The target is a phosphoribosyltransferase domain-containing protein from Bacillota: MKCGKPLREEEREYCADCARHELAFDQGRSLYLHTALVQRAIYQFKFHNKRYYAEIFAREMASRYGKWIRRWEIEEIVPVPLHPSRKRTRGFNQAELLAKALGELSGIPVEPKAVRRIRKTKYQKQLDDAGRRQNLKGAFSVVPGWKPKRCILVVDDIYTTGNTIHRTAEALKKAGVQKVYFLTISIGQGL

The starting binder is a 64-residue minibinder: SRFRKILRELEKKGILSESVVKRMEKLFDEDPNDPDAIIILKLIKEQAEREGISLNEAVKRFLQ

Computed backbone of the complex, before any changes:
């Protein structure tokens, strides 16, 4: 199971994301289903500057998935980059806070700026003109000078379609990373 | 459920108001999950401690 979604047994057979071989990440886990209570907690984290929520969620990640993190031989933790427009309105990146908290607990180095979201140029948009523009606002790239590690843990708050995690993992692997794993607070598509 | 029992005990003890308990139960009932809900209550308790407020006030702020 690649996506890390905590599926009910009868739903496992229908996980479209797990059946797709083109996903760039290798494996991942999420703490919780994205229930109404969990969604409310993430809302508090995002919009009420409850920075200590990152510590709480990171403690849960370390407690529940510490064995997996060691087994994966994670060399560095990298947050999913925040879209530039959301950074302007929030002033911080929740994934970065999570990554730093988890790095402190696990003793694993964190590179908060390894991956960035950049806007496609007009030239790149023209090359994508086959009438199909995917939901790709801005390209994901590794910053110049970052030296790839073999195994990277990507951290984000919510796994929905997996597109953001996939694009982050894709950029990391193009830069030479061999294994990409992820952890998120929640997973779900409106369950 | 275990989560509902915890809320009602806190209400019975006067720690949470009836209105706060009903709002939490309504939110829980949208997509019930006892283990996750209990962990969220622990998060709210830590919020109360860090902010120096009652558990009732912390739940009210969580629900805003």
């Amino acid at each position: 199971m690649k996506c890390g979604k905590p599926l009910r047994e009868e739903e496992r057979e229908y996980c479209a994301d797990c059946a797709r071989h083109e996903l760039a990440f290798d494996q991942g886990r999420s703490l919780y289903l994205h229930t109404a209570l969990v969604q409310r907690a993430i809302y508090q984290f995002k919009f009420h500057n409850k920075r200590y929520y990152a510590e709480i969620f990171a403690r849960e990640m370390a407690s529940r998935y510490g064995k997996w993190i060691r087994r994966w031989e994670i060399e560095e933790i990298v947050p999913v980059p925040l879209h530039p427009s959301r950074k302007r309105t929030r002033g911080f990146n929740q994934a970065e806070l999570l990554a730093k908290a988890l790095g402190e607990l696990s003793g694993i180095p964190v590179e908060p700026k390894a991956v960035r979201r950049i806007r496609k140029t007009k030239y790149q948009k023209q090359l994508d003109d086959a009438g199909r523009r995917q939901n790709l606002k801005g390209a994901f790239s590794v910053v110049p000078g970052w030296k790839p590690k073999r195994c990277i843990l990507v951290v984000d708050d919510i796994y929905t379609t997996g597109n953001t995690i996939h694009r982050t993992a894709e950029a990391l692997k193009k830069a030479g990373v061999q294994k990409v794993y992820f952890l998120t607070i929640s997973i779900g598509q409106g369950l | 459920s275990r989560f509902r029992k915890i809320l009602r005990e806190l209400e019975k003890k006067g720690i949470l108001s009836e209105s706060v308990v009903k709002r939490m139960e309504k939110l829980f009932d949208e997509d019930p999950n006892d283990p996750d809900a209990i962990i969220i209550l622990k998060l709210i308790k830590e919020q109360a401690e860090r902010e120096g407020i009652s558990l009732n006030e912390a739940v009210k702020r969580f629900l805003q």

On the target, the site runs from a loop bearing Tyr32, Leu33 and Thr35, through a helix with Leu37, Val38, Arg40 and Gln44, to another with Tyr52, Tyr53 and Ile56, bordered by charged side chains. All structures and binding outcomes here are computed predictions, with nothing measured in an assay. Mutations are always in the binder, and each step builds on the working design, the best so far.

We begin with Asp36 to Glu and Ile40 to Glu. Asp36 rests on the target's Tyr32 and hydrogen-bonds to its Leu33 backbone; Ile40 touches the target's Val38. The pair is predicted to leave the binder binding far less tightly. No reliable complex emerges, so I can only suspect the cost of putting a charge against a valine. We keep the starting design.

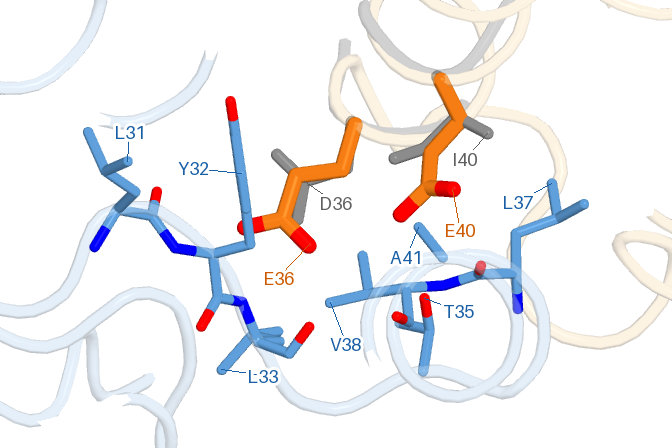
Asp36 to Glu and Ile40 to Glu, overlaid on the earlier pose near target Tyr32, Leu33 and Val38, with old side chains gray, new ones orange and target residues blue. Throughout, dashed lines are the polar contacts of just the one model drawn; only those that persist from model to model count as bonds in the text.

Next come Asp31 to Ser and Glu51 to Leu. Asp31 touches the target's Thr35 and hydrogen-bonds to its Ala36 backbone, while Glu51 bonds to the target's Lys50 and Tyr52. In a word, the prediction is better, and both mutations enter the working design. Ser31 preserves the aspartate's contacts without its charge. Leu51 finds no stable partner, and the binder's Leu43 and Glu46 lose some packing, so the contacts don't explain the gain.

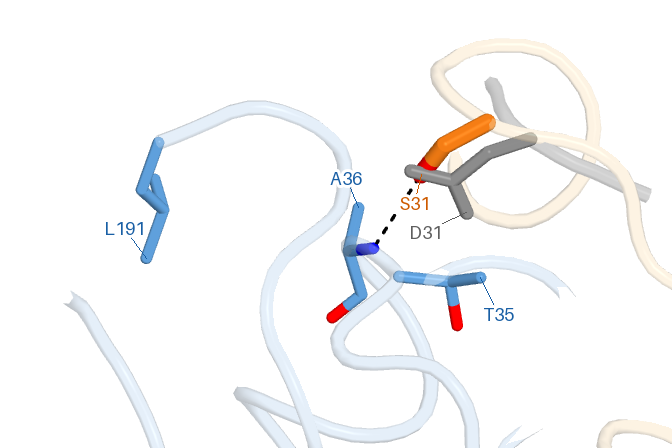
Asp31 to Ser, beside target Thr35 and Ala36.

Now take Ile39 to Phe and Glu46 to Asp. Ile39 lies against the target's Tyr32, and Glu46 forms a salt bridge with the target's Arg59. Compared with the working design, this binder shows a predicted loss of affinity. Phe39 still meets Tyr32, but Asp46 trades the salt bridge for a hydrogen bond to the target's Tyr52, perhaps because it is too short to reach the arginine.

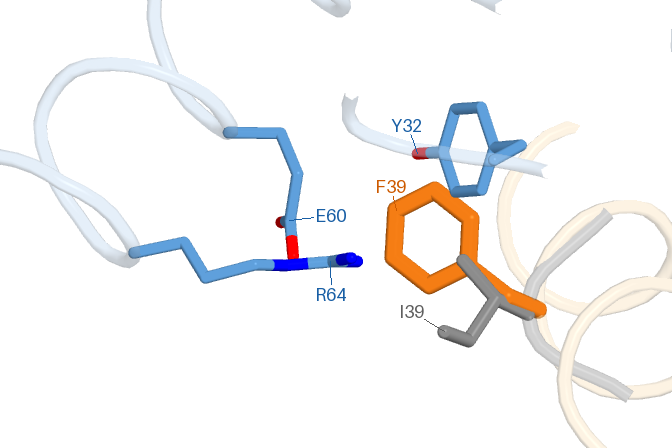
Ile39 to Phe, with target Tyr32, Glu60 and Arg64.

The next step pairs Phe28 to Tyr with Leu43 to Ile, at positions touching the target's Leu37 and Ile56, respectively. The modelled hold on the target becomes tighter, and both are carried forward. Tyr28 stays on Leu37. Ile43 keeps Ile56 and adds the target's Tyr52 and Tyr53, including a backbone hydrogen bond to Tyr52, while the binder's Phe62 gains packing against the target's Gln44. Isoleucine may fit this aromatic patch more snugly, though Tyr28 could share the credit.

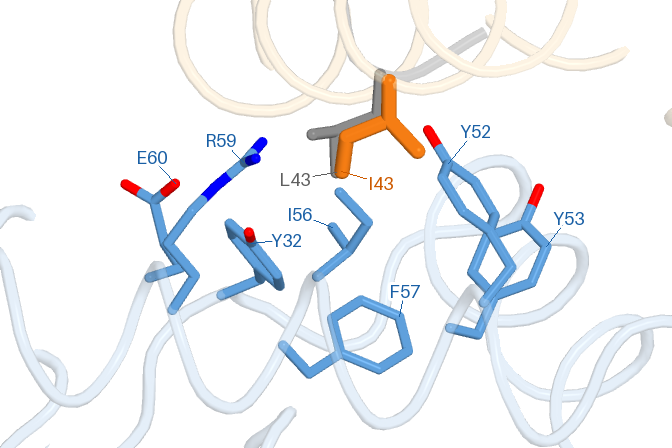
Leu43 to Ile, among target Tyr52, Tyr53 and Ile56.

Then we have Asp34 to Ser and Ile39 to His. Asp34 has no lasting target contact; Ile39 still leans on the target's Tyr32. With these, the binder is predicted to bind more tightly, and the working design takes both. Ser34 only grazes the target's Thr35, whereas His39 packs against the target's Tyr32 and Glu60 and hydrogen-bonds to the tyrosine. A polar ring may offer what phenylalanine could not, although removing the charge at 34 might also help.

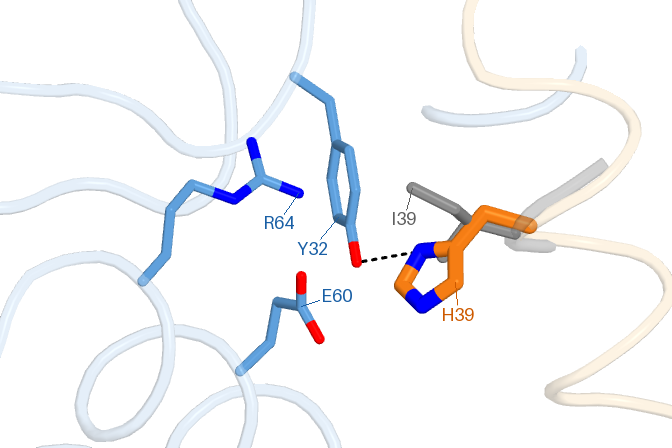
Ile39 to His, with target Tyr32, Glu60 and Arg64.

Consider Ser31 to Gly with Ile43 to Thr. Ser31 engages the target's Thr35 and Ala36, and Ile43 its Tyr52, Tyr53 and Ile56. I'd sum up the computed result as much worse. Gly31 loses its contacts, and Thr43 keeps Ile56 and the backbone hydrogen bond but no longer packs on either tyrosine. Threonine is branched like isoleucine, yet presumably too small and polar to cover the patch.

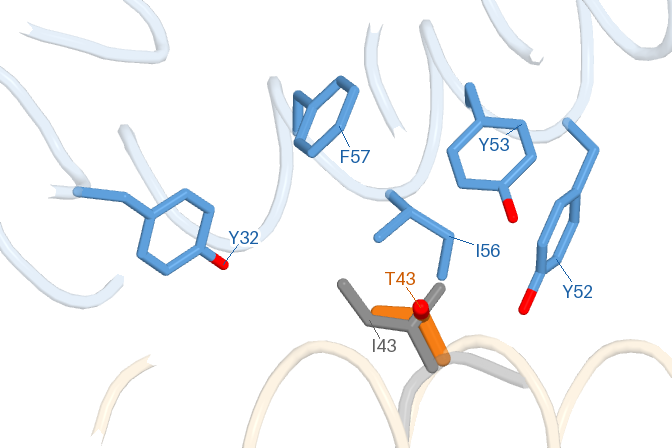
Ile43 to Thr, near target Tyr52, Tyr53 and Ile56.

Leu27 to Asn comes with Phe62 to Lys. Both original residues touch the target's Leu37 and Arg40; Leu27 also reaches its Ala36, and Phe62 its Ala41 and Gln44. Against the working design, predicted affinity falls sharply. The model cannot place this binder with confidence. Plausibly, polar replacements strip away the greasy cover over Leu37, and lysine brings a positive charge near Arg40.

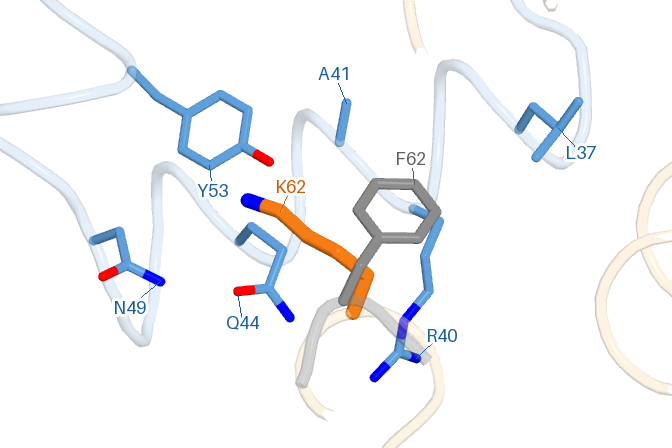
Phe62 to Lys, overlaid on the earlier pose by target Leu37, Arg40, Ala41 and Gln44.

Next are Ile43 to Arg and Arg50 to Lys. Ile43 occupies the target's aromatic patch; Arg50 lies on the target's Tyr52 and pairs with its Glu55, close to the like-charged Arg59. The computed grip is far looser. Arg43 turns to the target's Glu60 and Ser63, gaining a salt bridge and a hydrogen bond but crowding Arg59. Lys50 keeps Glu55 and loses Tyr52. Some packing appears elsewhere, but the binder's Met24 and Tyr28 leave the target's Leu37, and its Glu46 leaves Arg59. The new contacts seem poor compensation for this rearrangement.

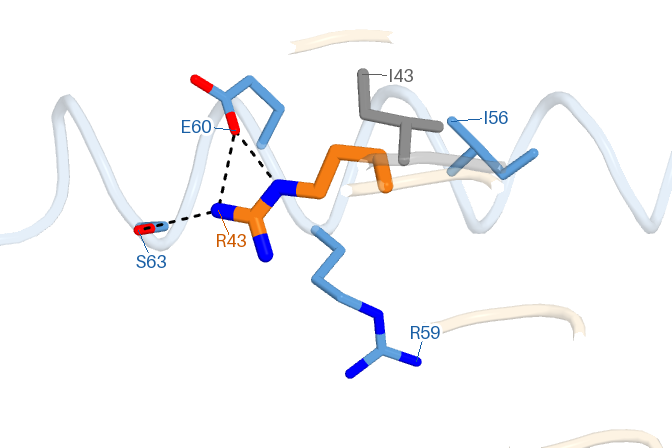
Ile43 to Arg, with the old binder overlaid on the new pose near target Ile56, Arg59, Glu60 and Ser63.

Arg50 to Lys returns, now with Leu63 to Gln. Arg50 contacts the target's Tyr52 and Glu55, and Leu63 makes a backbone hydrogen bond with the target's Arg40. The predicted result is much weaker binding. Lys50 retains both partners and even escapes the target's Arg59, while Gln63 merely brushes Arg40. The lost hydrogen bond may matter, but the contacts hardly account for so large a drop.

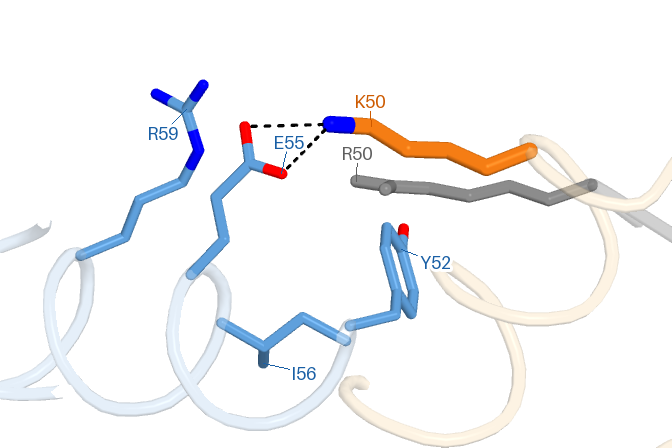
Arg50 to Lys, with target Tyr52, Glu55 and Arg59.

We turn to Asp36 to His and Leu63 to His, at positions that meet the target's Tyr32 and Leu33 and its Arg40, respectively. My one-word reading of the prediction is worse. His36 keeps the aspartate's contacts and adds packing on the target's Leu33 and Val38, but His63 loses the bond to Arg40. As with glutamine, changing this side chain may shift the backbone that makes the bond.

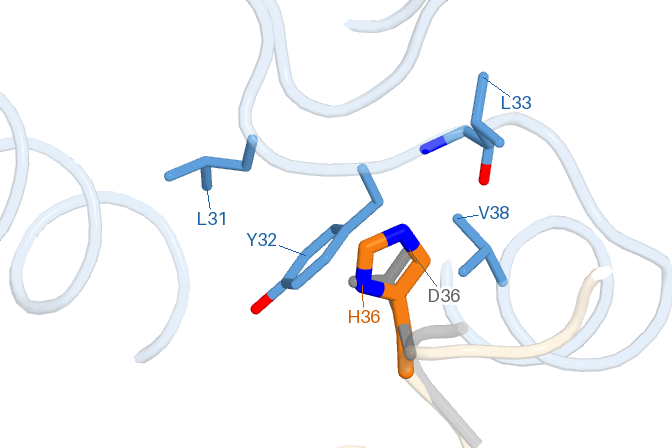
Asp36 to His, beside target Tyr32, Leu33 and Val38.

Now come Leu27 to Val and Arg50 to Tyr. Leu27 spans the target's Ala36, Leu37 and Arg40; Arg50 holds its Tyr52 and Glu55. Relative to the working design, the variant loses predicted affinity. Val27 falls short of Arg40, Tyr50 makes no sustained contact, and the binder's Ile43 stops packing on Tyr52. Reduced reach and the missing salt bridge could both contribute.

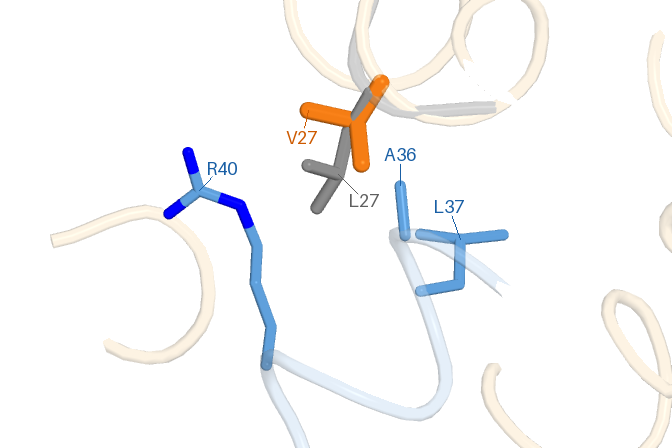
Leu27 to Val, against target Ala36, Leu37 and Arg40.

Another step combines Ile43 to Lys with Leu63 to Lys. Ile43 sits on the target's Tyr52, Tyr53 and Ile56, and Leu63 bonds to its Arg40. The predicted hold is much looser, with no trustworthy bound structure to inspect. One lysine would face a hydrophobic surface and the other an arginine, so either could be responsible.

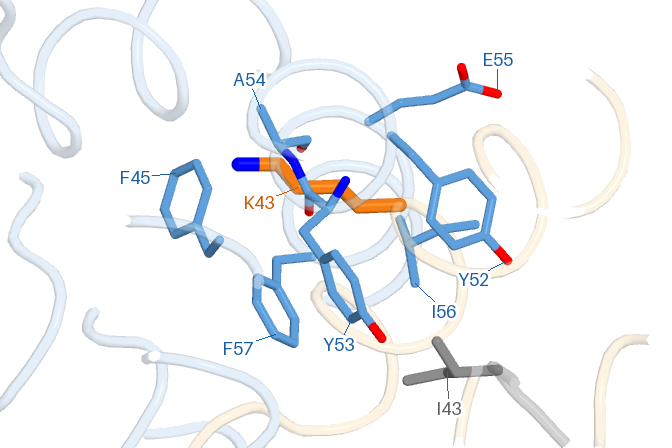
Ile43 to Lys, overlaid on the earlier pose near target Tyr52, Tyr53 and Ile56.

Take Phe3 to Pro and Phe62 to Leu. Both rings touch the target's Leu37, and Phe62 extends across its Arg40, Ala41 and Gln44. The binder is now expected to bind far less tightly. Pro3 drops out of the interface, and Leu62 retains only packing on Arg40 and Ala41, without the backbone hydrogen bonds. The binder's Ile40 picks up Ala41, but its Tyr28 leaves Leu37 and its Ile43 leaves the target's Tyr52. Hydrophobicity alone seems insufficient without the rings' bulk, and proline may also disturb the first helix.

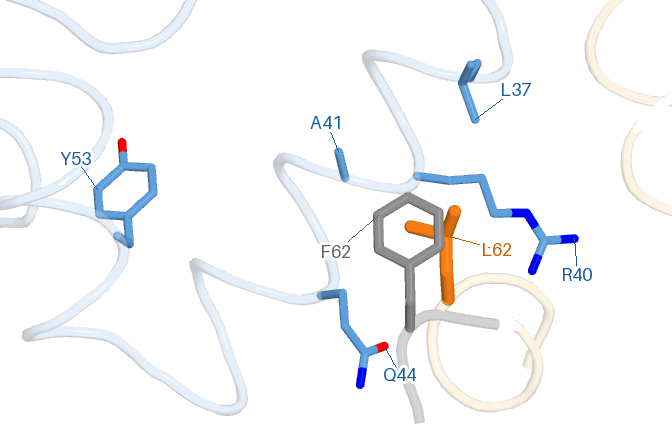
Phe62 to Leu, with target Leu37, Arg40, Ala41 and Gln44.

Glu30 to Lys is paired with Gln47 to Arg. Glu30 skims the target's Ala36; Gln47 hydrogen-bonds to the target's Asn49 and both packs against and makes a backbone bond with its Tyr52. I'd call the computed effect roughly neutral, and neither mutation is kept. Lys30 settles onto Ala36 and Arg47 reproduces the glutamine's contacts, though the binder's Phe62 slips off the target's Leu37. Both positions appear to tolerate a long, basic side chain.

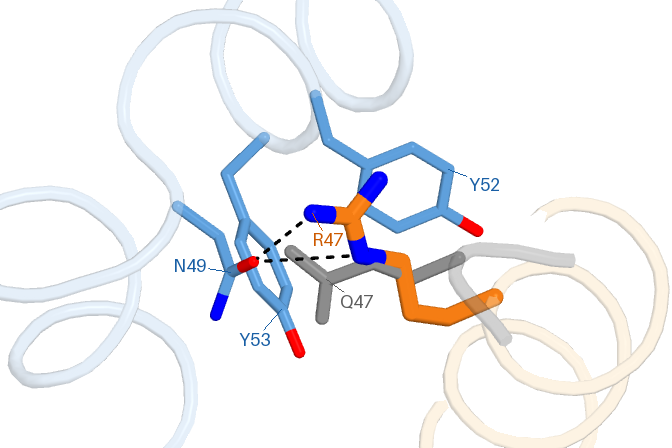
Gln47 to Arg, near target Asn49, Tyr52 and Tyr53.

Then come Asp36 to Ser and Arg61 to Glu. Asp36 touches the target's Tyr32 and bonds to its Leu33 backbone; Arg61 has a backbone hydrogen bond with the target's Gln44. Predicted affinity falls below that of the working design. Glu61 keeps its bond, but Ser36 loses the one to Leu33, and the binder's Ser31 loses its bond to the target's Ala36. Serine may be too short to secure this loop, though the charge reversal at 61 could matter too.

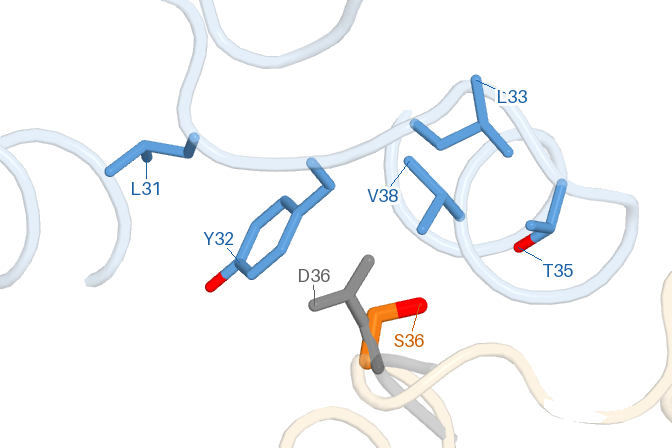
Asp36 to Ser, beside target Tyr32, Leu33 and Thr35.

The best design overall carries Phe28 to Tyr, Asp31 to Ser, Asp34 to Ser, Ile39 to His, Leu43 to Ile and Glu51 to Leu. It is predicted to bind far better than the start, with a confidently modelled interface: SRFRKILRELEKKGILSESVVKRMEKLYDESPNSPDAIHILKIIKEQAERLGISLNEAVKRFLQ

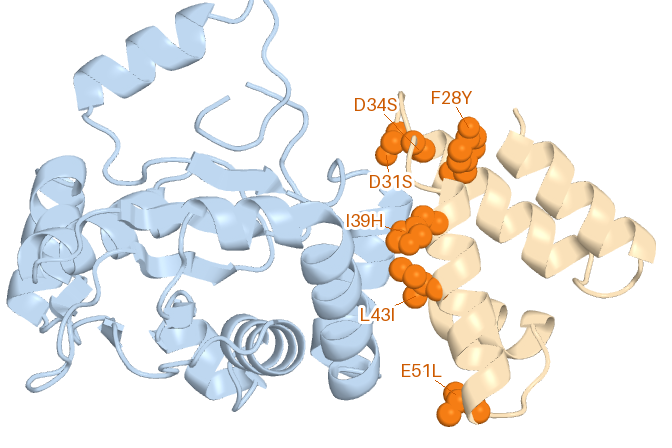
The final complex, with the target pale blue, the binder pale orange and side chains that differ from the start as orange spheres.

Because the mutations came in pairs, individual preferences remain inferences. The predictions favor a binder that covers two hydrophobic areas. Around the target's Leu37, they favor bulky side chains: the binder's Phe3, Met24, Leu27, Tyr28 and Phe62, with Ile40 on the target's neighboring Val38. On the target's Tyr52, Tyr53 and Ile56, they favor isoleucine at binder position 43.

Polar contacts frame that packing. The favored binder uses Ser31 and Asp36 to bond to the target's backbone, His39 for the target's Tyr32, Glu46 for its Arg59 and Arg50 for its Glu55, with glutamine or arginine at 47. It also keeps Leu63, whose backbone helps tie the last helix to the target's Arg40. The predictions argue against charged or polar replacements in the hydrophobic areas, and against shortening side chains that already reach a partner, even when the substitution looks conservative.